The starting design was an antibody Fv of 230 residues, set against a FrmR-family DNA-binding transcriptional regulator from Pseudomonadota.

Starting design: VH: QVQLVQSGAEVKKPGASVKVSCKASGYTGTLFLDHWVRQAPGQGLEWMGRINWDNGEPKYAPRLQDRVTMTRDTSTSTVYMELSSLRSEDTAVYYCARDDKPRYELYWGQGTTVTVSS VL: DVVMTQSPLSLPVTLGQPASISCKSSQSVEDAPGTIYLHWFQQRPGQSPRRLIYKVSNRASGVPDRFSGSGSGTDFTLKISRVEAEDVGVYYCMQSNNGPYTFGQGTRLEIK

Target: MRKDIKASCQKRLSRIEGQVRGLSKMVDEDRYCIDIVTQISAVRAALRRVEEEVLRDHVSHCVEHAITSGNKTDQREKIAELMAVIGRSDR

Predicted starting complex, target first:
Amino acid sequence: MRKDIKASCQKRLSRIEGQVRGLSKMVDEDRYCIDIVTQISAVRAALRRVEEEVLRDHVSHCVEHAITSGNKTDQREKIAELMAVIGRSDR
Amino acid sequence: QVQLVQSGAEVKKPGASVKVSCKASGYTGTLFLDHWVRQAPGQGLEWMGRINWDNGEPKYAPRLQDRVTMTRDTSTSTVYMELSSLRSEDTAVYYCARDDKPRYELYWGQGTTVTVSS
Amino acid sequence: DVVMTQSPLSLPVTLGQPASISCKSSQSVEDAPGTIYLHWFQQRPGQSPRRLIYKVSNRASGVPDRFSGSGSGTDFTLKISRVEAEDVGVYYCMQSNNGPYTFGQGTRLEIK
């Protein structure tokens, strides 16, 4: 993972940690259930942004490896790995 | 029309207990938090705790948690607050308040005067 | 515990004139989604309290539009644009972000 992408992911995950602690407090305080669900959706969206950032970094490495590799088997293996990750993300 | 009607005034000796009732009428639904707030003579308001009407789970102010118990009876639409080991500083008007979270409405009982004297 | 500090504690006002009450919290009363759980209550002489304003600036049902709330951070204000005789009473700010829920000391509004 590129150094700048790692730092960005760590900052986002730190914020998400705070949001999850905030959710726990909302449950403890018996906040209105719709407000809790709305905040859960916000946390899920924030996690999806981290996932996308990590995936984009991996795709960039796969593309660069495929371009510089003379090995067709390695190229096919990296493409298959990427397709499997994309399939899991769509769930 | 929603009404909260509290039990009548009480006079107690130090060391006794008091149980104040708050009966709700003119209302439907279950998503309430029922609070208890007291006011000593000439003083401000003090939150004592609340009970979740739906599941019966109470939450108490830490200062009172060893002496207060809140319960509810769904069959009579009544909430109760019991304060034990009474002291003179517990002399106050005790209010119940029902928080209707979906409607953003807060309803109050008329207050119950509890006097603790020897 | 979150300490709520009101000023002034006594507020004599001429009928028809504006009134302003300050409330300061000892810490943030803002929840994770950004909701600020700061409320204003009125207690008329001999009556139960009633909620005037919830979540900083929302008027409760049946509250006249001469009452308004504002604020951010830890500083909050209740304003009455034109004081009327029925406004006599004690006004409390209250936070419900952190248990135990806490009230300010109260501001006694009187007509001169």

Nothing here was measured, and all structures and binding outcomes are computational predictions. Numbering runs sequentially along each chain.

The Fv sat over the target's D30–R31–Y32 loop and the helices beside it. Heavy-chain L33, R50, N52 and K101 surrounded target D30, while heavy-chain K59 paired with target D28. The light chain met target K25, E29 and R31, and its A32 and P33 rested against target G22, M26 and Q39. Each step modified the best design so far, and its substitutions were carried forward only if predicted binding improved.

## Step 1: Heavy-chain L33Y and K59D, light-chain P33S

The binder was altered by heavy-chain L33Y and K59D with light-chain P33S, and its predicted grip loosened. The original leucine had touched target D30, the lysine had paired with D28, and the proline had lain against M26 and Q39. The variant could not be placed reliably, so its contacts are unknown. An aspartate facing target D28 would plausibly be repelled, though any of the substitutions could have contributed.

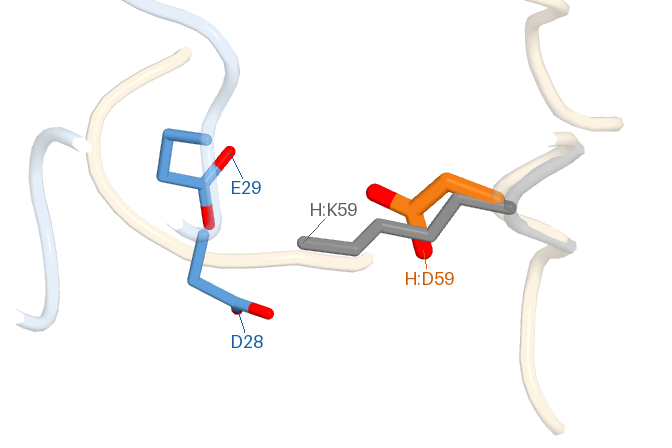
Heavy-chain K59D laid onto the earlier pose, with the old side chain gray, the new one orange, and target D28 and E29 blue. Throughout, dashed lines are the polar contacts of just the one model drawn; the discussion ignores those that don't recur across predictions.

## Step 2: Heavy-chain E105S, light-chain N97L and N98D

With heavy-chain E105S and light-chain N97L and N98D, computed affinity came out about even. Light-chain D98 turned a hydrogen bond with target K25 into a salt bridge, but light-chain 97 lost its backbone bond to that lysine, and light-chain D31 lost its bridge to target R31. These effects may have cancelled. Heavy-chain 105 had no lasting contact in either form.

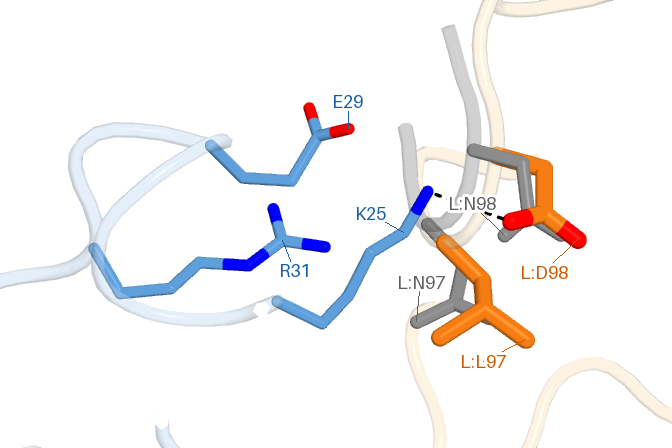
Light-chain N97L and N98D with target K25, E29 and R31.

## Step 3: Light-chain S96D and G99R

According to the model, light-chain S96D and G99R likely enhanced binding. In CDR-L3, the aspartate kept the serine's backbone hydrogen bond to target R31 and added a salt bridge. The glycine had only grazed target E29, whereas the arginine bridged to both D28 and E29. Matching charges probably explained the gain, though the share of each was not separated. Both substitutions were carried forward.

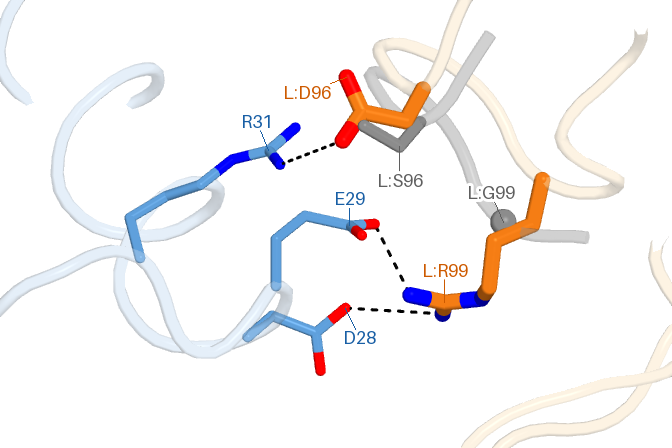
Light-chain S96D and G99R with target D28, E29 and R31.

## Step 4: Light-chain R99H

Light-chain R99H decreased the predicted affinity. Histidine touched target E29 and hydrogen-bonded to it, but the arginine's salt bridges disappeared, as did hydrogen bonds from light-chain N97 and N98 to target K25. A shorter, mostly neutral side chain seemed a poorer partner for the acidic pair.

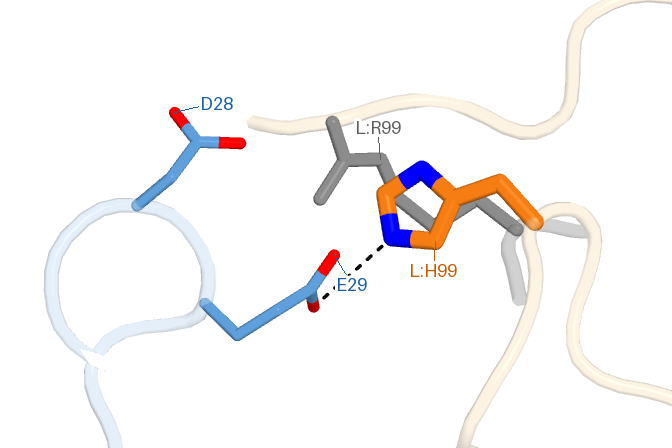
Light-chain R99H beside target D28 and E29.

## Step 5: Heavy-chain K101E

Relative to the best design so far, heavy-chain K101E was predicted to bind worse. This CDR-H3 residue still leaned on target Y32, but lost its hydrogen bond to the D30 backbone and put a negative charge near D35. Heavy-chain Y104 also lost its bond to target D35. Charge repulsion was a likely cause.

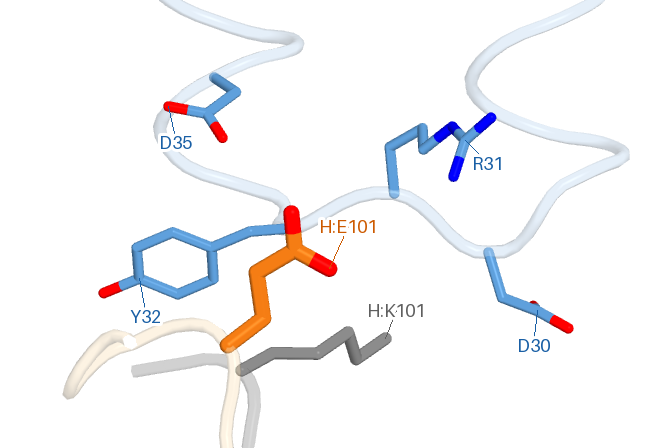
Heavy-chain K101E with target D30, R31, Y32 and D35.

## Step 6: Light-chain Y37S and R99N

Light-chain Y37S and R99N together loosened the modelled grip. The serine hydrogen-bonded to target R31 where the tyrosine had packed against it, and the asparagine held no stable contact in place of the bridges to target D28 and E29. Losing the arginine probably mattered, as in step 4, but losing the ring may have too.

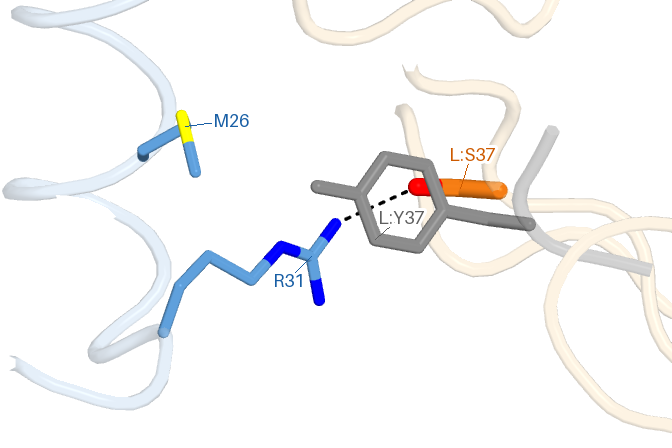
Light-chain Y37S near target M26 and R31.

## Step 7: Heavy-chain R50Y, D99L and Y104R

The variant with heavy-chain R50Y, D99L and Y104R came out ahead in predicted affinity. In CDR-H2, Y50 replaced a salt bridge to target D30 with a hydrogen bond, keeping the packing there and the bond to the target E29 backbone. Heavy-chain R104 turned a hydrogen bond with target D35 into a salt bridge, and heavy-chain K59 gained a bridge to target D30. Heavy-chain 99 had no steady contact before or after. All three substitutions were kept, with the credit unresolved.

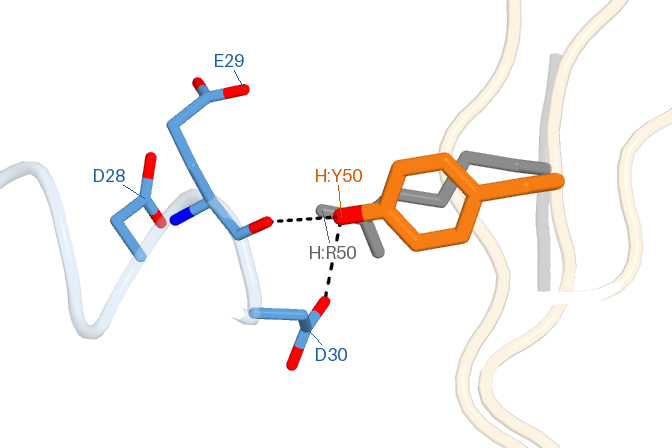
Heavy-chain R50Y with target D28, E29 and D30.

## Step 8: Heavy-chain P102K

In the model, heavy-chain P102K likely had little effect on binding. Lysine rested on target Y32 as proline had, and its charge found no partner. Heavy-chain R104 came off target Y32 and light-chain K55 lost a bridge to target D35, at no evident cost.

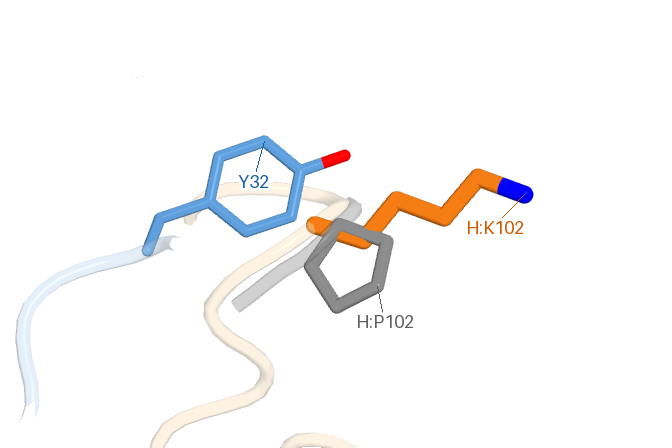
Heavy-chain P102K beside target Y32.

## Step 9: Heavy-chain L31Y, light-chain A32L and D96Q

Combining heavy-chain L31Y with light-chain A32L and D96Q lowered the computed affinity. The glutamine kept the backbone bond to target R31 but gave up the salt bridge. The new leucine reached target Q19 and G22, yet neighbouring light-chain P33 came away from target G22 and Q39. The tyrosine found no stable contact. Either the lost charge or the disturbed CDR-L1 packing could have been responsible.

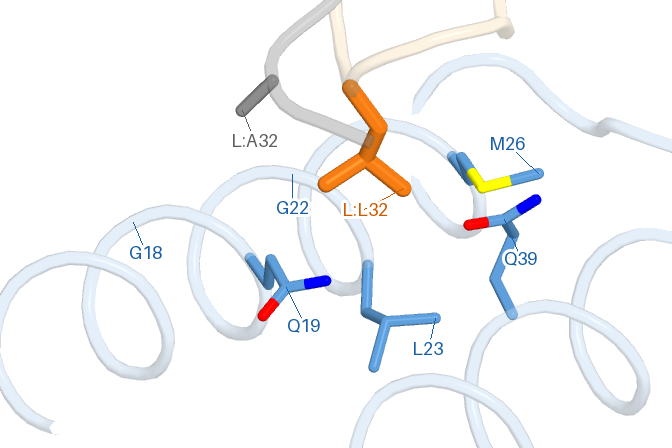
Light-chain A32L among target G18, Q19, G22 and Q39.

## Step 10: Light-chain A32K, Y37H and R99K

Against the best design so far, light-chain A32K, Y37H and R99K were expected to weaken binding. Light-chain K32 settled against target G18 and G22, but the histidine only brushed target R31, and light-chain K99 scarcely reached target D28 and E29. Lysine kept arginine's charge without its salt bridges, suggesting that reach and the forked guanidinium group mattered, although this substitution was not tested alone.

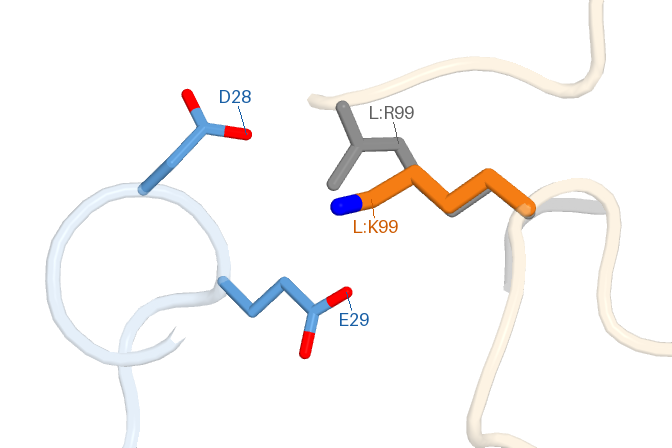
Light-chain R99K with target D28 and E29.

## Step 11: Heavy-chain L31F and Y50K, light-chain R99Y

The binder received heavy-chain L31F and Y50K with light-chain R99Y, and its predicted grip loosened greatly. The phenylalanine packed against target Y32, and the lysine formed salt bridges with target E29 and D30. However, light-chain 99 disengaged, and heavy-chain K59 lost its bond to the target D28 backbone and its bridge to D30. The new contacts apparently could not make up for those losses.

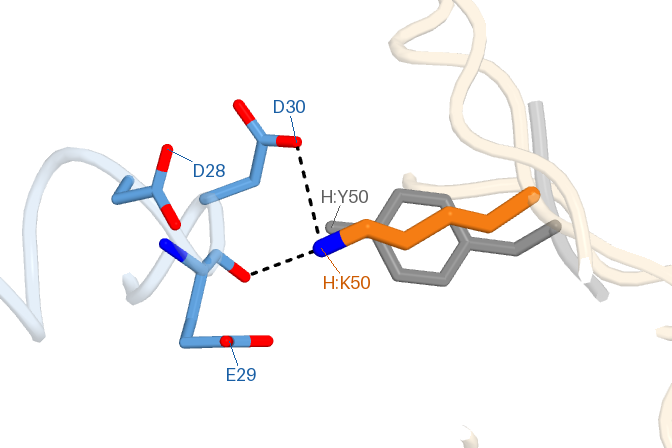
Heavy-chain Y50K with target D28, E29 and D30.

## Step 12: Heavy-chain R104Y

The heavy-chain R104Y reversion came out roughly even in computed affinity. Arginine had touched target Y32 and paired with D35, while tyrosine held neither steadily. That salt bridge therefore looked dispensable, hinting that the gain in step 7 owed more to heavy-chain R50Y, D99L or both.

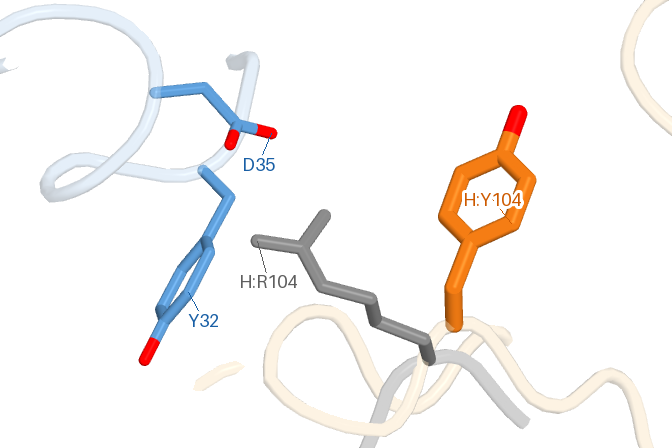
Heavy-chain R104Y near target Y32 and D35.

## Step 13: Heavy-chain K59I, light-chain N97R and R99G

By the model's account, heavy-chain K59I with light-chain N97R and R99G likely diminished binding sharply. No trustworthy placement emerged, so new contacts could not be read. The asparagine had hydrogen-bonded to target K25, and the lysine and original arginine had between them paired with target D28, E29 and D30. Removing both charges plausibly left that acidic stretch unanchored.

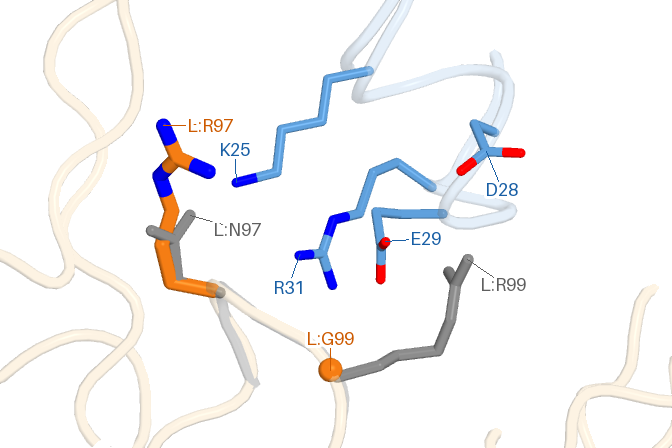
Light-chain N97R and R99G laid onto the earlier pose, with target K25, D28, E29 and R31.

## Step 14: Heavy-chain K101Y

Heavy-chain K101Y left the predicted affinity essentially unaltered. Tyrosine retained the hydrogen bond to the target D30 backbone and spread across D30, R31 and Y32, while heavy-chain P102 slipped off target Y32. Packing seemed to have been redistributed with no net benefit.

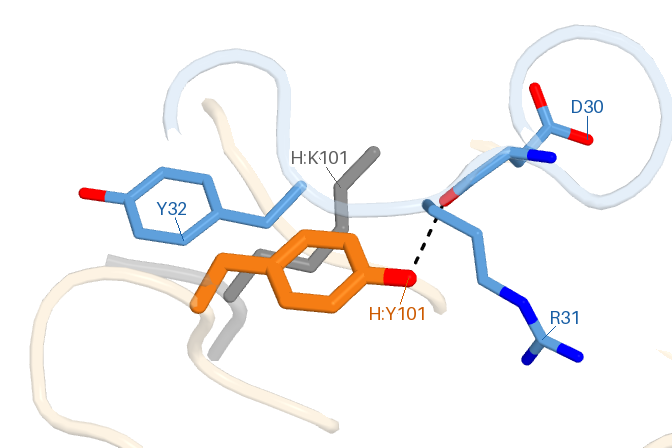
Heavy-chain K101Y with target D30, R31 and Y32.

## Step 15: Light-chain Y37W

Compared with the best design so far, light-chain Y37W was predicted to bind about the same. Tryptophan lay against target R31 as tyrosine had. Either ring can offer a flat face to an arginine, and the larger one apparently added nothing.

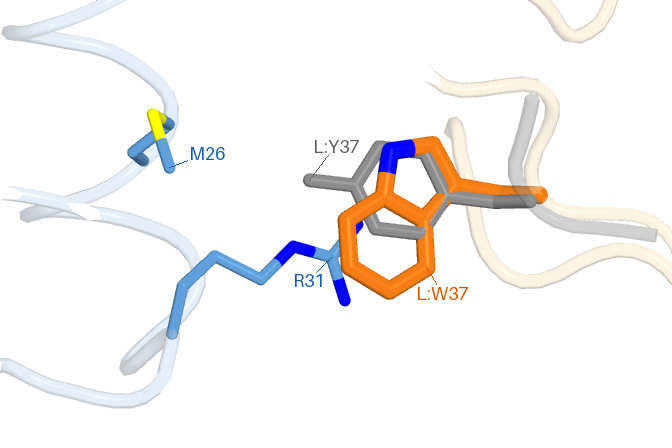
Light-chain Y37W beside target M26 and R31.

## Step 16: Heavy-chain K101L

Heavy-chain K101L kept the modelled grip about as it was. Leucine stayed against target Y32 but dropped the bond to the D30 backbone. Read with steps 5 and 14, this suggested that the position needed neither that bond nor a positive charge, and that glutamate had suffered from being negative.

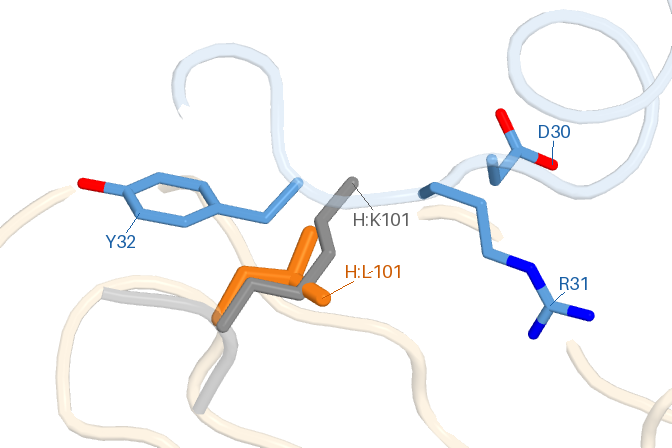
Heavy-chain K101L with target D30, R31 and Y32.

## Step 17: Light-chain P33V

The light-chain P33V variant came out about level in predicted affinity. Valine kept the proline's contact with target Q39 and traded G22 for Q19. Being similar in size, it presumably covered little extra surface.

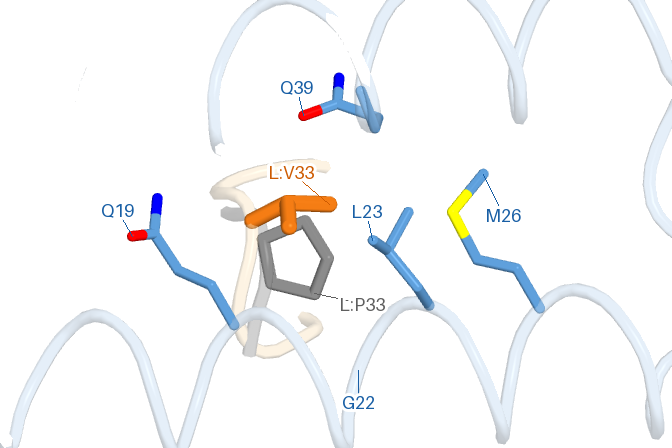
Light-chain P33V among target Q19, G22, L23, M26 and Q39.

## Step 18: Light-chain P33F

The model indicated that light-chain P33F likely enhanced binding. Where proline had met target G22 and Q39, phenylalanine also reached Q19, L23, M26 and V43. Covering this largely hydrophobic patch between helices probably outweighed a lost hydrogen bond from light-chain N97 to target K25. The substitution was kept.

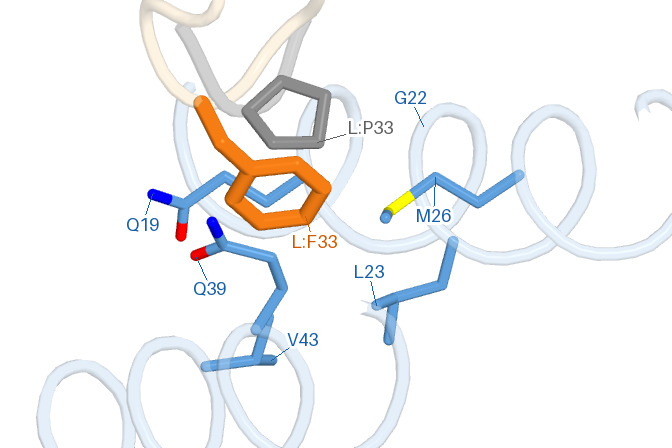
Light-chain P33F among target Q19, G22, L23, M26, Q39 and V43.

## The best design and what the target favored

The top-ranked variant came from step 18 and carried heavy-chain R50Y, D99L and Y104R with light-chain P33F, S96D and G99R. Its predicted binding was far better than that of the starting design, with moderate confidence in the modelled interface.

Final design: VH: QVQLVQSGAEVKKPGASVKVSCKASGYTGTLFLDHWVRQAPGQGLEWMGYINWDNGEPKYAPRLQDRVTMTRDTSTSTVYMELSSLRSEDTAVYYCARLDKPRRELYWGQGTTVTVSS VL: DVVMTQSPLSLPVTLGQPASISCKSSQSVEDAFGTIYLHWFQQRPGQSPRRLIYKVSNRASGVPDRFSGSGSGTDFTLKISRVEAEDVGVYYCMQDNNRPYTFGQGTRLEIK

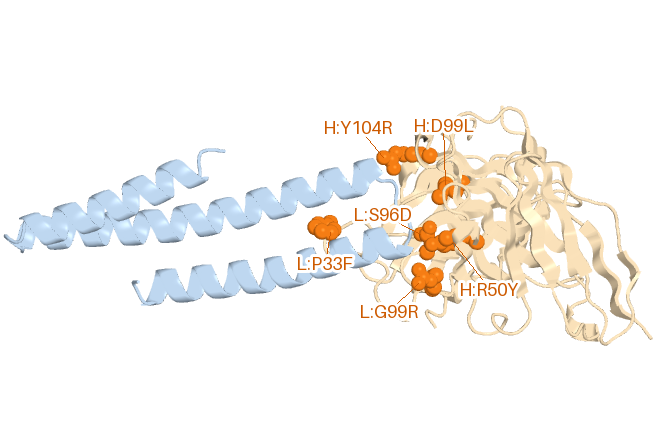
The whole final complex, with the target pale blue, the binder pale orange and side chains that differ from the start as orange spheres.

The predictions favored well-placed positive charge against the target's acidic D28–E29–D30 stretch. The clearest case was arginine at light-chain 99, since every variant replacing it fared worse, though only histidine was tried alone. Lysine at heavy-chain 59 and a hydrogen-bonding tyrosine at heavy-chain 50 appeared to support it, on the evidence of combined substitutions. Target R31 seemed best served by aspartate at light-chain 96 and tyrosine or tryptophan at light-chain 37. The patch around target L23, M26 and V43 favored a large aromatic side chain at light-chain 33.

Heavy-chain 101, 102 and 104 were more forgiving. The things to avoid, by these predictions, were an acid at heavy-chain 101 near target D35, probably an acid at heavy-chain 59, and above all stripping away the basic side chains that faced target D28 and E29.